Target, an anti-anti-sigma factor from Kineococcus: MTSNDAFSGPPGSVDVRLTGDHVVVCLAGEVDAYLGPDLVRCVDQALAARLPVVVEAARVTFMDSTGLGFLARLASRSGERRITLDGAPDVVRHLVHRARLDGMIDFTPAP

Starting antibody Fv, numbered sequentially along each chain: VH: QVQLVESGPGRVKPSQTLSLTCTVSGDSVSSPGYSWNWIRQPAGKELEWIGRIGPLGRTLYNPSLKSRVTISVDRSKNEFSLTLNSVTAADTAVYFCGRAFGGFELGYWGQGTLVTVSS VL: AIQMTQSPSTLSASVGDRVTITCRASQDIKFFLAWYQQKPGKAPKLLIYDADSLESGVPTRFSGSGSGTEFTLTISSLQPDDFASYYCQQQLEFGTFGRGTKVEIK

Predicted starting complex, target first:
């Protein structure tokens, strides 16, 4: 994990909230290694609810292999439940396709 | 067409600061999904990734250079820059700027500029 | 940190030869690997991304294979334009390049 002193500019974010019938994982901004610990925690939180998972990605501006690894881990640990990527911009859609995660992830329209 | 052009002094004295600018045309330094990178190559030697800056201005630096490196962006000029402090002869290299899809996939490179560190 | 070991460092070949270059990562990098071609005095040019996907405009005689820790760049029938240096780059963290392979005429 790179130290916080190595970064400048607004960090990306990951957040988990529970609705009555599903879990929402909100990704925003530049999703990179700075978020590593939060991403691990969010996988655990999202799966613990045993509800369908929706990832809101409309505000993601950048994602590297760290963010892709998060999506892969979330998708693979969801069991028979699929995850939905809501509002994924082209960069995120492209990465998911290249990682061959299409069979595990449903998409809604990009913003 | 996306084009990247490095500019800056070709010679820097030891212990001084190396400063380079990459001028971007055909794309915006704020474009989602891309990062703006500096890479260097000493004569006849390996490519070394220096660092990158993302669309919102977040940076990541090579740990071996981190204490001396700053990358910044000037959105009004559509440029990004490299500053390397306290240079020595070991910093003599061709410096390239590049656009990466995501973190490190460098699909577009400048032609490179030689920087010589000498008295 | 992820270390990239590229072999051979130099390779002598003739036009028409099948050329194989290997890159090994010190840890599992899945498919996060790219290959570049560089001619003297020029910037590198992306050939292969995601270990095995050909960049647009790159001749089909180039191919990539591998995953995890071992990767191969293959040129099926070497052409005069292919005498150059080739670099792998891991794309999981810090974008470390291999040391390069120079493909020379002989």
């Amino acid at each position: 994990m790179t130290s916080n002193d190595a970064f400048s500019g607004p960090p990306g974010s990951v957040d988990v909230r529970l609705t009555g019938d599903h879990v929402v994982v909100c990704l925003a901004g530049e999703v990179d290694a700075y978020l590593g610990p939060d991403l691990v925690r969010c996988v655990d939180q999202a799966l613990a609810a045993r509800l369908p998972v929706v990832v809101e990605a409309a505000r993601v501006t950048f994602m590297d292999s760290t963010g892709l690894g998060f999506l892969a881990r979330l998708a693979s640990r969801s069991g028979e439940r699929r995850i939905t990527l809501d509002g994924a911009p082209d960069v995120v859609r492209h990465l998911v396709h290249r990682a061959r995660l299409d069979g595990m992830i449903d998409f809604t329209p990009a913003p | 067409q996306v084009q990247l052009v490095e500019s800056g002094p070709g010679r820097v004295k030891p212990s001084q600061t190396l400063s380079l600018t990459c001028t971007v045309s055909g794309d915006s330094v704020s474009s989602p999904g891309y990062s703006w990178n500096w890479i260097r190559q000493p004569a006849g030697k390996e490519l070394e990734w220096i660092g990158r800056i993302g669309p919102l201005g977040r940076t990541l630096y090579n740990p071996s250079l981190k204490s001396r490196v700053t990358i910044s962006v000037d959105r009004s000029k559509n440029e990004f820059s490299l500053t390397l402090n306290s240079v020595t002869a070991a910093d003599t290299a061709v410096y390239f700027c590049g656009r990466a899809f995501g973190g490190f996939e460098l699909g577009y490179w400048g032609q490179g500029t030689l920087v010589t560190v000498s008295s | 940190a992820i270390q990239m070991t590229q072999s051979p460092s130099t390779l002598s070949a003739s036009v028409g030869d099948r050329v194989t270059i290997t890159c090994r990562a010190s840890q599992d990098i899945k498919f996060f690997l790219a290959w570049y071609q560089q001619k003297p005095g020029k910037a590198p040019k992306l050939l292969i991304y995601d270990a095995d996907s050909l960049e647009s405009g790159v001749p089909t005689r180039f191919s990539g294979s591998g995953s995890g820790t071992e990767f191969t760049l293959t040129i099926s029938s070497l052409q005069p334009d292919d005498f150059a240096s080739y670099y792998c780059q891991q794309q999981l963290e810090f974008g470390t390049f291999g040391r390069g392979t120079k493909v020379e005429i002989k």

The site combines the target's N-terminal stretch, loops around Glu30 and Thr61–Asp64, and helical surfaces bearing Leu68, Leu95 and Arg98. Binder residues are marked heavy or light; unmarked residues are the target's. All structures and binding outcomes are computed, not measured. Each step modifies the incumbent, the best design so far.

## Step 1: heavy 55

Problem: Heavy Pro55 in CDR-H2 packs against Glu30 and Phe62. Does P55R leave predicted binding intact?

Solution: No, it severely impairs it, and the incumbent stays. No reliable pose emerges. A long, charged side chain may not fit where compact proline shapes the loop.

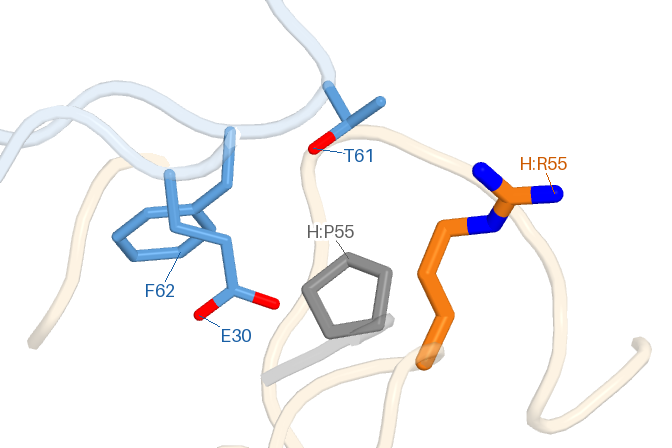
Heavy P55R near Glu30 and Phe62, with the old side chain gray, the new orange and target residues blue. The close-ups each come from a single predicted structure, whose polar contacts are dashed; a bond that most other predictions lack is treated as absent in the text.

## Step 2: light 31

Problem: Light Phe31 in CDR-L1 rests on Arg98 and Ala99. State whether F31N is favourable or unfavourable for predicted binding.

Solution: Neither; it looks neutral and is not kept. The asparagine finds no lasting contact, and heavy Phe101 loses Val91, suggesting these contacts contribute little.

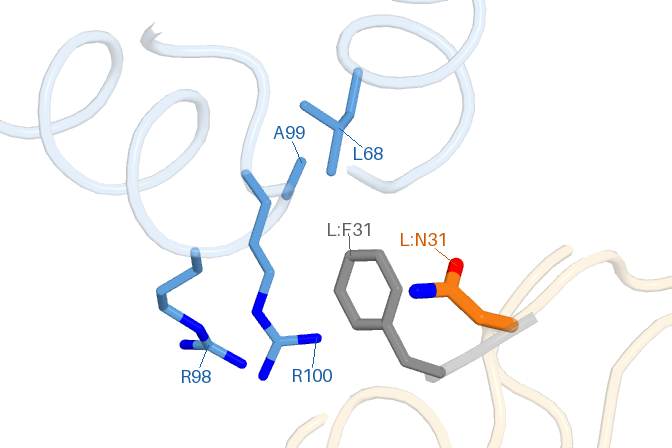
Light F31N near Arg98 and Ala99.

## Step 3: heavy 54 and 57, light 92

Problem: Heavy Gly54 grazes Glu30, heavy Gly57 hydrogen-bonds to it through the backbone, and light Leu92 in CDR-L3 does likewise with Ser65. Is heavy G54L/G57S with light L92N predicted to be the better binder?

Solution: No, it is comparable, and the incumbent stays. Heavy Leu54 packs on Glu30 and Phe62, and light Asn92 bonds to Ser65. However, heavy Ser57 loses its bond, and heavy Ser35 and Pro55 lose their packing. Gains and losses may cancel.

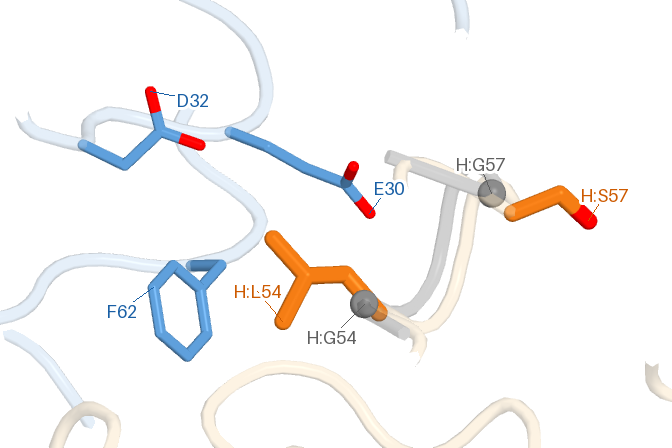
Heavy G54L/G57S near Glu30 and Phe62.

## Step 4: heavy 58

Problem: Heavy Arg58 in CDR-H2 packs on Phe7, Pro10, Pro11, Glu30 and Tyr34, bonds to the Gly9 backbone and forms a salt bridge with Asp32. True or false: R58H would cost predicted binding.

Solution: False; it gains, and becomes the incumbent. Histidine gives up Phe7 and Gly9, but hydrogen-bonds to Asp32 and adds a backbone bond to Glu30. Its compact ring may seat the loop better.

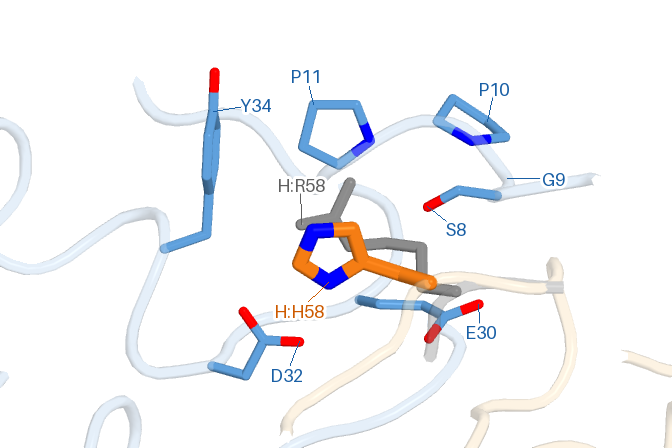
Heavy R58H near Glu30, Asp32 and Tyr34.

## Step 5: heavy 56

Problem: Heavy Leu56 in CDR-H2 packs on Glu30 and Thr61 and makes a backbone hydrogen bond to Glu30. Is L56G neutral for predicted binding?

Solution: No, it is beneficial and is kept. Only the backbone bond remains. Glycine may let the turn adopt a less strained shape, outweighing the lost packing.

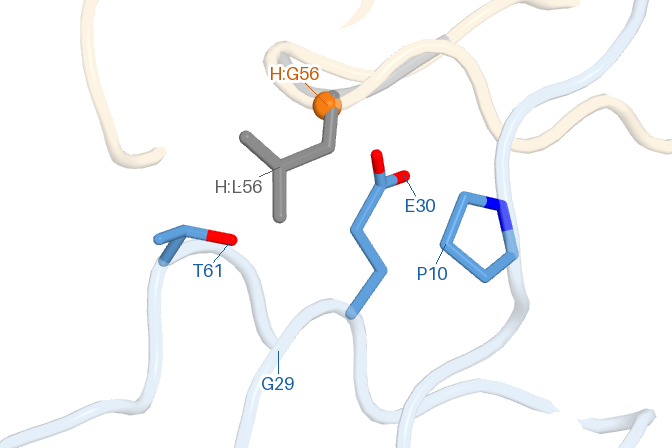
Heavy L56G near Glu30 and Thr61.

## Step 6: heavy 102

Problem: Heavy Gly102 in CDR-H3 only brushes Phe62, Met63 and Asp64. Does G102H outperform the incumbent in predicted binding?

Solution: No, it underperforms and is dropped. Histidine bonds to the Met63 backbone and packs on Asp64, Leu68 and Leu95, so the contacts do not explain the loss.

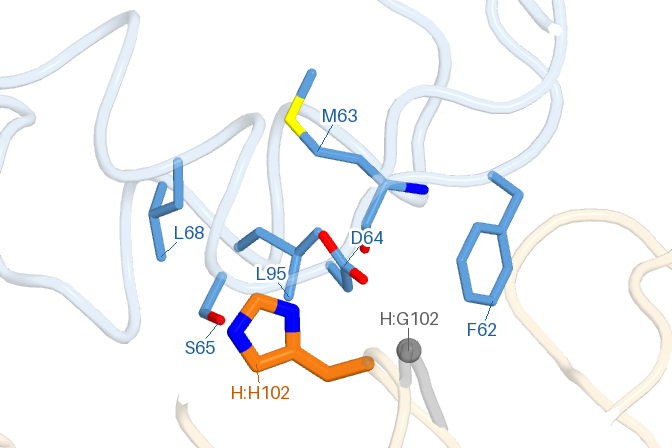
Heavy G102H near Met63, Asp64, Leu68 and Leu95.

## Step 7: heavy 102, light 32 and 53

Problem: Heavy Gly102 skims Phe62–Asp64, light Phe32 in CDR-L1 packs on Ser65 and Leu68, and light Ser53 in CDR-L2 has no stable contact. Does heavy G102H with light F32Y/S53N leave predicted binding intact?

Solution: Yes, and it improves it; all three are kept. The histidine makes the same contacts as in step 6, light Tyr32 retains only Ser65, and light Asn53 stays clear of the target. Perhaps tyrosine cedes Leu68 to the histidine, but the two light substitutions cannot be judged separately.

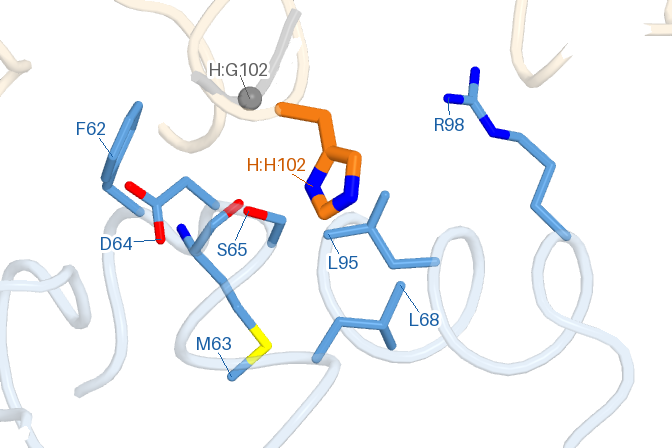
Heavy G102H near Met63, Ser65, Leu68 and Leu95.

## Step 8: heavy 56 and 101, light 94

Problem: Heavy Gly56 bonds to Glu30, heavy Phe101 in CDR-H3 packs on Val91, His94, Leu95 and Arg98, and light Phe94 in CDR-L3 touches Thr2 and Ala6. Is heavy G56S/F101V with light F94H favourable or unfavourable for predicted binding?

Solution: Strongly unfavourable, so it is discarded. Heavy Ser56 adds a bond to Thr61, but heavy Val101 merely grazes Arg98 and light His94 loses contact. Lost aromatic packing is a plausible cause, though no substitution is isolated.

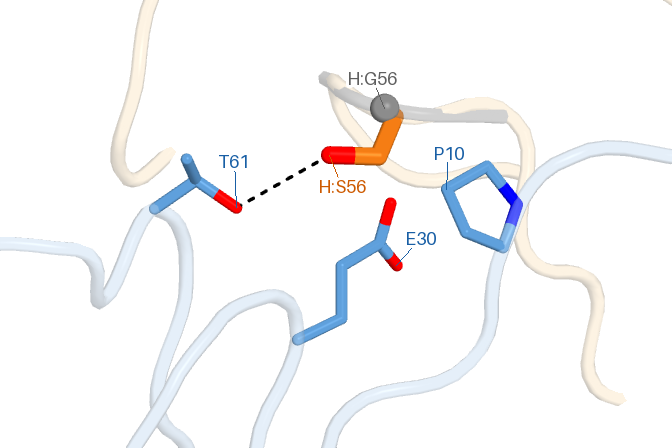
Heavy G56S near Glu30 and Thr61.

## Step 9: heavy 61

Problem: Heavy Tyr61 in CDR-H2 pairs backbone to backbone with Ala6. Is Y61V predicted to bind better?

Solution: No, it is comparable and is not adopted. Valine keeps the bond and adds packing on Ala6. The backbone probably matters more than the side chain here.

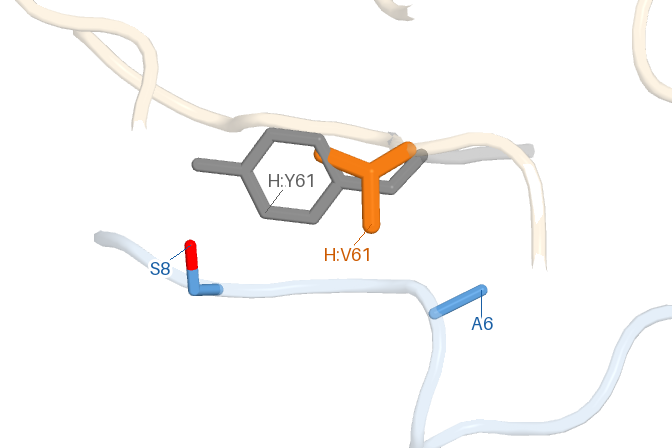
Heavy Y61V near Ala6 and Ser8.

## Step 10: heavy 58

Problem: Heavy His58 bonds to Glu30 and Asp32 and packs on Phe7, Pro10, Pro11 and Tyr34. True or false: H58R would cost predicted binding.

Solution: True, so histidine stays. Arginine regains the Asp32 salt bridge and Gly9 bond but loses Pro10 and the backbone bond to Glu30. As in step 4, fit seems to outweigh charge pairing.

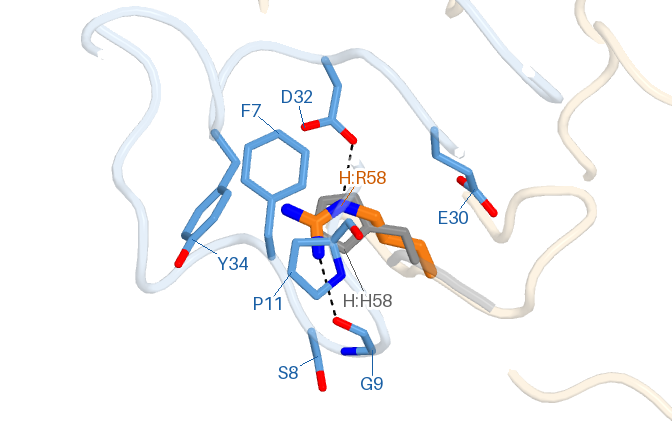
Heavy H58R near Gly9, Glu30 and Asp32.

## Step 11: heavy 58 and 102, light 93

Problem: Heavy His58 bonds to Glu30 and Asp32, heavy His102 to the Met63 backbone, and light Glu93 in CDR-L3 to the Met1 backbone. Is heavy H58R/H102G with light E93S neutral for predicted binding?

Solution: No, it is highly detrimental and is rejected. The Asp32 salt bridge returns, but all those hydrogen bonds to Glu30, Met63 and Met1 go, as does heavy Gly57's bond to Glu30. The drop exceeds that of H58R alone, suggesting accumulated losses.

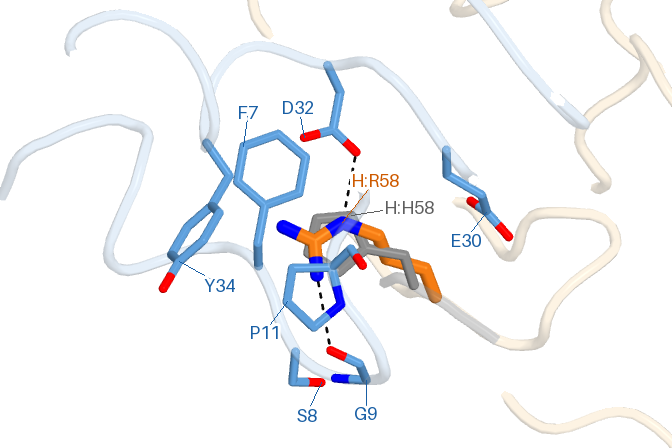
Heavy H58R near Glu30, Asp32 and Tyr34.

## Step 12: heavy 33

Problem: Heavy Gly33 in CDR-H1 pairs backbone to backbone with Thr61. Does G33F outperform the incumbent in predicted binding?

Solution: No, it falls far short and is dropped. The ring packs on Val60–Phe62, Pro89, Val91 and Val92, but the pose shifts and heavy residues 58–60 lose contacts with Ala6–Ser8. The added bulk probably levers CDR-H2 away from that stretch.

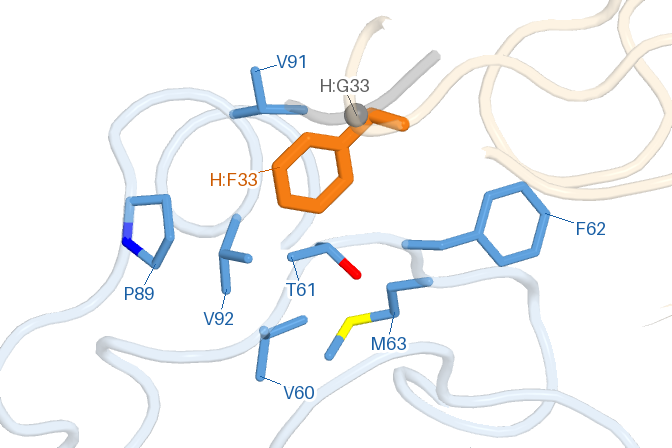
Heavy G33F near Thr61, Phe62 and Val91.

## Step 13: heavy 55, 56 and 59

Problem: Heavy Pro55 packs on Glu30, Thr61 and Phe62, while heavy Gly56 and Thr59 make backbone bonds to Glu30 and Ser8 respectively. Does P55T/G56D/T59A leave predicted binding intact?

Solution: No, it impairs it, and the incumbent stays. Both bonds survive and new ones form, but heavy Thr55 misses Phe62 and heavy Asp56 puts negative charge beside Glu30. Lost packing or repulsion could be responsible.

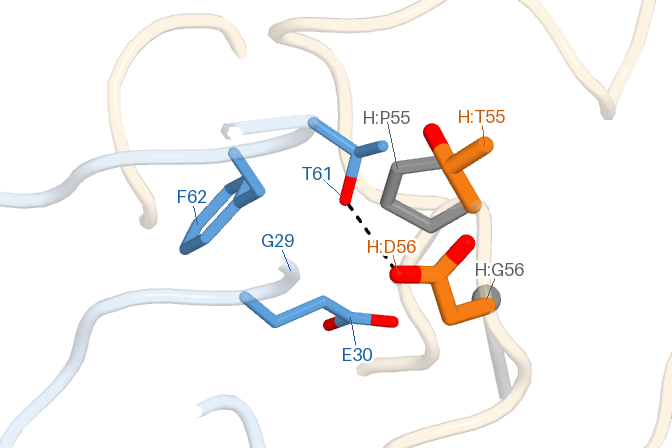
Heavy P55T/G56D near Glu30, Thr61 and Phe62.

## Step 14: heavy 102

Problem: Heavy His102 bonds to the Met63 backbone and packs on Asp64, Leu68 and Leu95. State whether H102G is favourable or unfavourable for predicted binding.

Solution: Unfavourable, so histidine remains. Glycine only skims Phe62–Asp64. Together with step 6, this suggests histidine helps alongside light F32Y/S53N yet hurts without that pair.

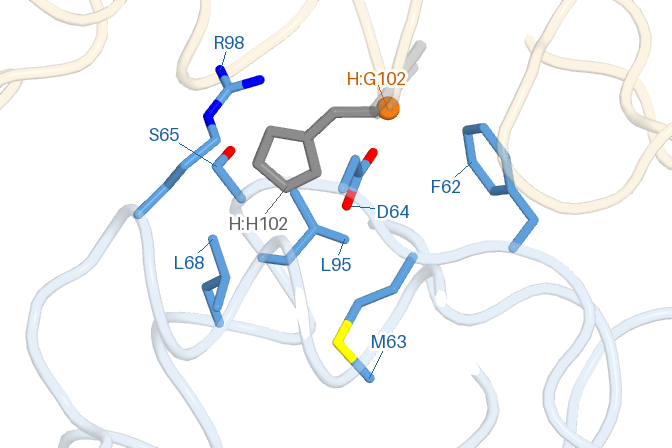
Heavy H102G near Met63, Asp64, Leu68 and Leu95.

## Step 15: heavy 35 and 105, light 32

Problem: Heavy Ser35 in CDR-H1 touches Phe62, heavy Glu105 in CDR-H3 forms a salt bridge with Arg98, and light Tyr32 packs on Ser65. Is heavy S35A/E105L with light Y32A predicted to bind better?

Solution: No, it is predicted far worse and is discarded. Phe62 packing persists, but the salt bridge and the tyrosine's contact vanish, and heavy Phe101 loses Val91, Leu95 and Arg98. CDR-H3 may be unseated, despite new bonds from heavy His102; the blame cannot be divided.

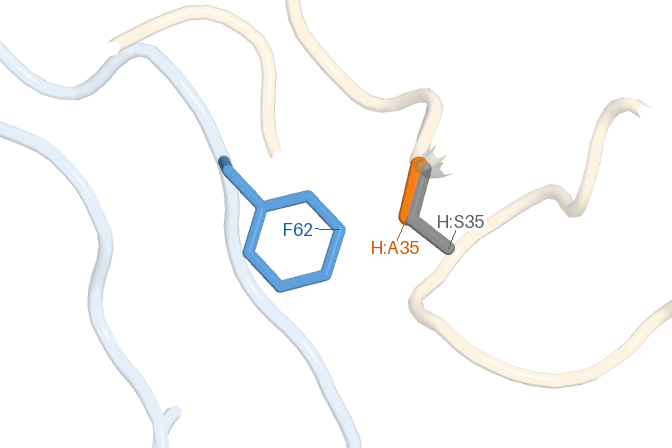
Heavy S35A near Phe62.

## Step 16: heavy 33, light 49 and 50

Problem: Heavy Gly33 bonds to Thr61, light framework Tyr49 packs on Arg98, and light Asp50 in CDR-L2 forms a salt bridge with Arg98. True or false: heavy G33S with light Y49F/D50N would cost predicted binding.

Solution: True, and heavily; the incumbent stands. The model cannot place this variant with confidence. Crowding near Thr61 or removing an acidic partner of Arg98 might explain it.

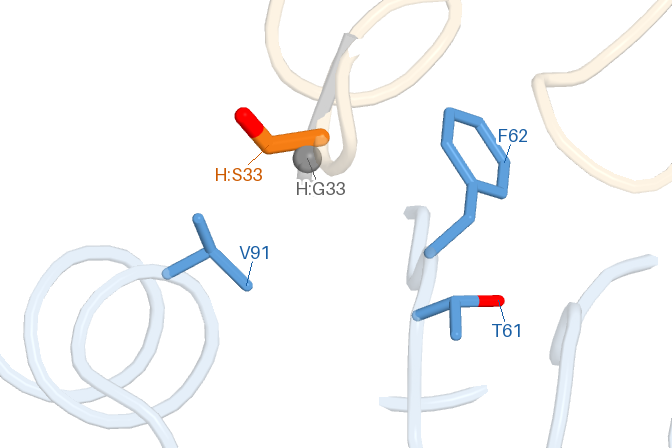
Heavy G33S near Thr61, Phe62 and Val91.

## The resulting design

The best design comes from step 7 and carries heavy L56G/R58H/G102H with light F32Y/S53N. Its interface is confidently modelled, and its predicted binding is far better than the start's.

Final sequence: VH: QVQLVESGPGRVKPSQTLSLTCTVSGDSVSSPGYSWNWIRQPAGKELEWIGRIGPGGHTLYNPSLKSRVTISVDRSKNEFSLTLNSVTAADTAVYFCGRAFHGFELGYWGQGTLVTVSS VL: AIQMTQSPSTLSASVGDRVTITCRASQDIKFYLAWYQQKPGKAPKLLIYDADNLESGVPTRFSGSGSGTEFTLTISSLQPDDFASYYCQQQLEFGTFGRGTKVEIK

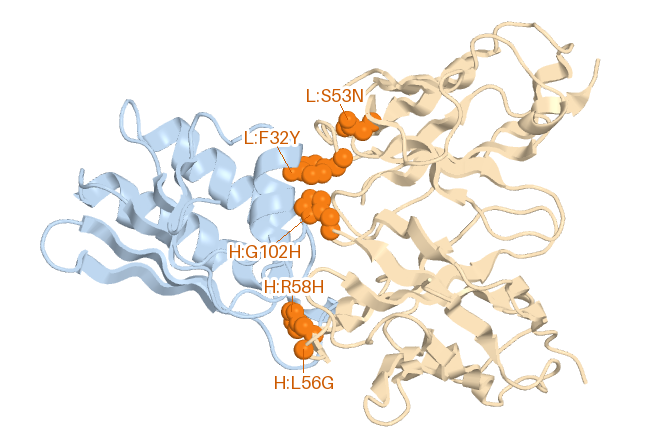
The final complex, with the target pale blue, the binder pale orange and substituted side chains as orange spheres.

## What this target wants

The predictions favor a compact CDR-H2 around Glu30: proline at heavy 55 against Phe62, glycine at heavy 56, and histidine rather than arginine at heavy 58. Backbone bonds tie heavy 59 and 61 to Ser8 and Ala6, and heavy Gly33 to Thr61. Heavy His102 is favored beside Met63 and Leu68, provided light F32Y/S53N accompanies it.

On evidence from combined substitutions only, they also favor an aromatic at heavy 101 against Val91, His94 and Leu95, and acids at heavy 105 and light 50 facing Arg98. Light 31 and heavy 61 tolerate the smaller residues tried.

Avoid bulk at heavy 33, arginine at heavy 55 and probably negative charge beside Glu30. Extra contacts alone do not ensure better predicted binding, especially when they shift the pose.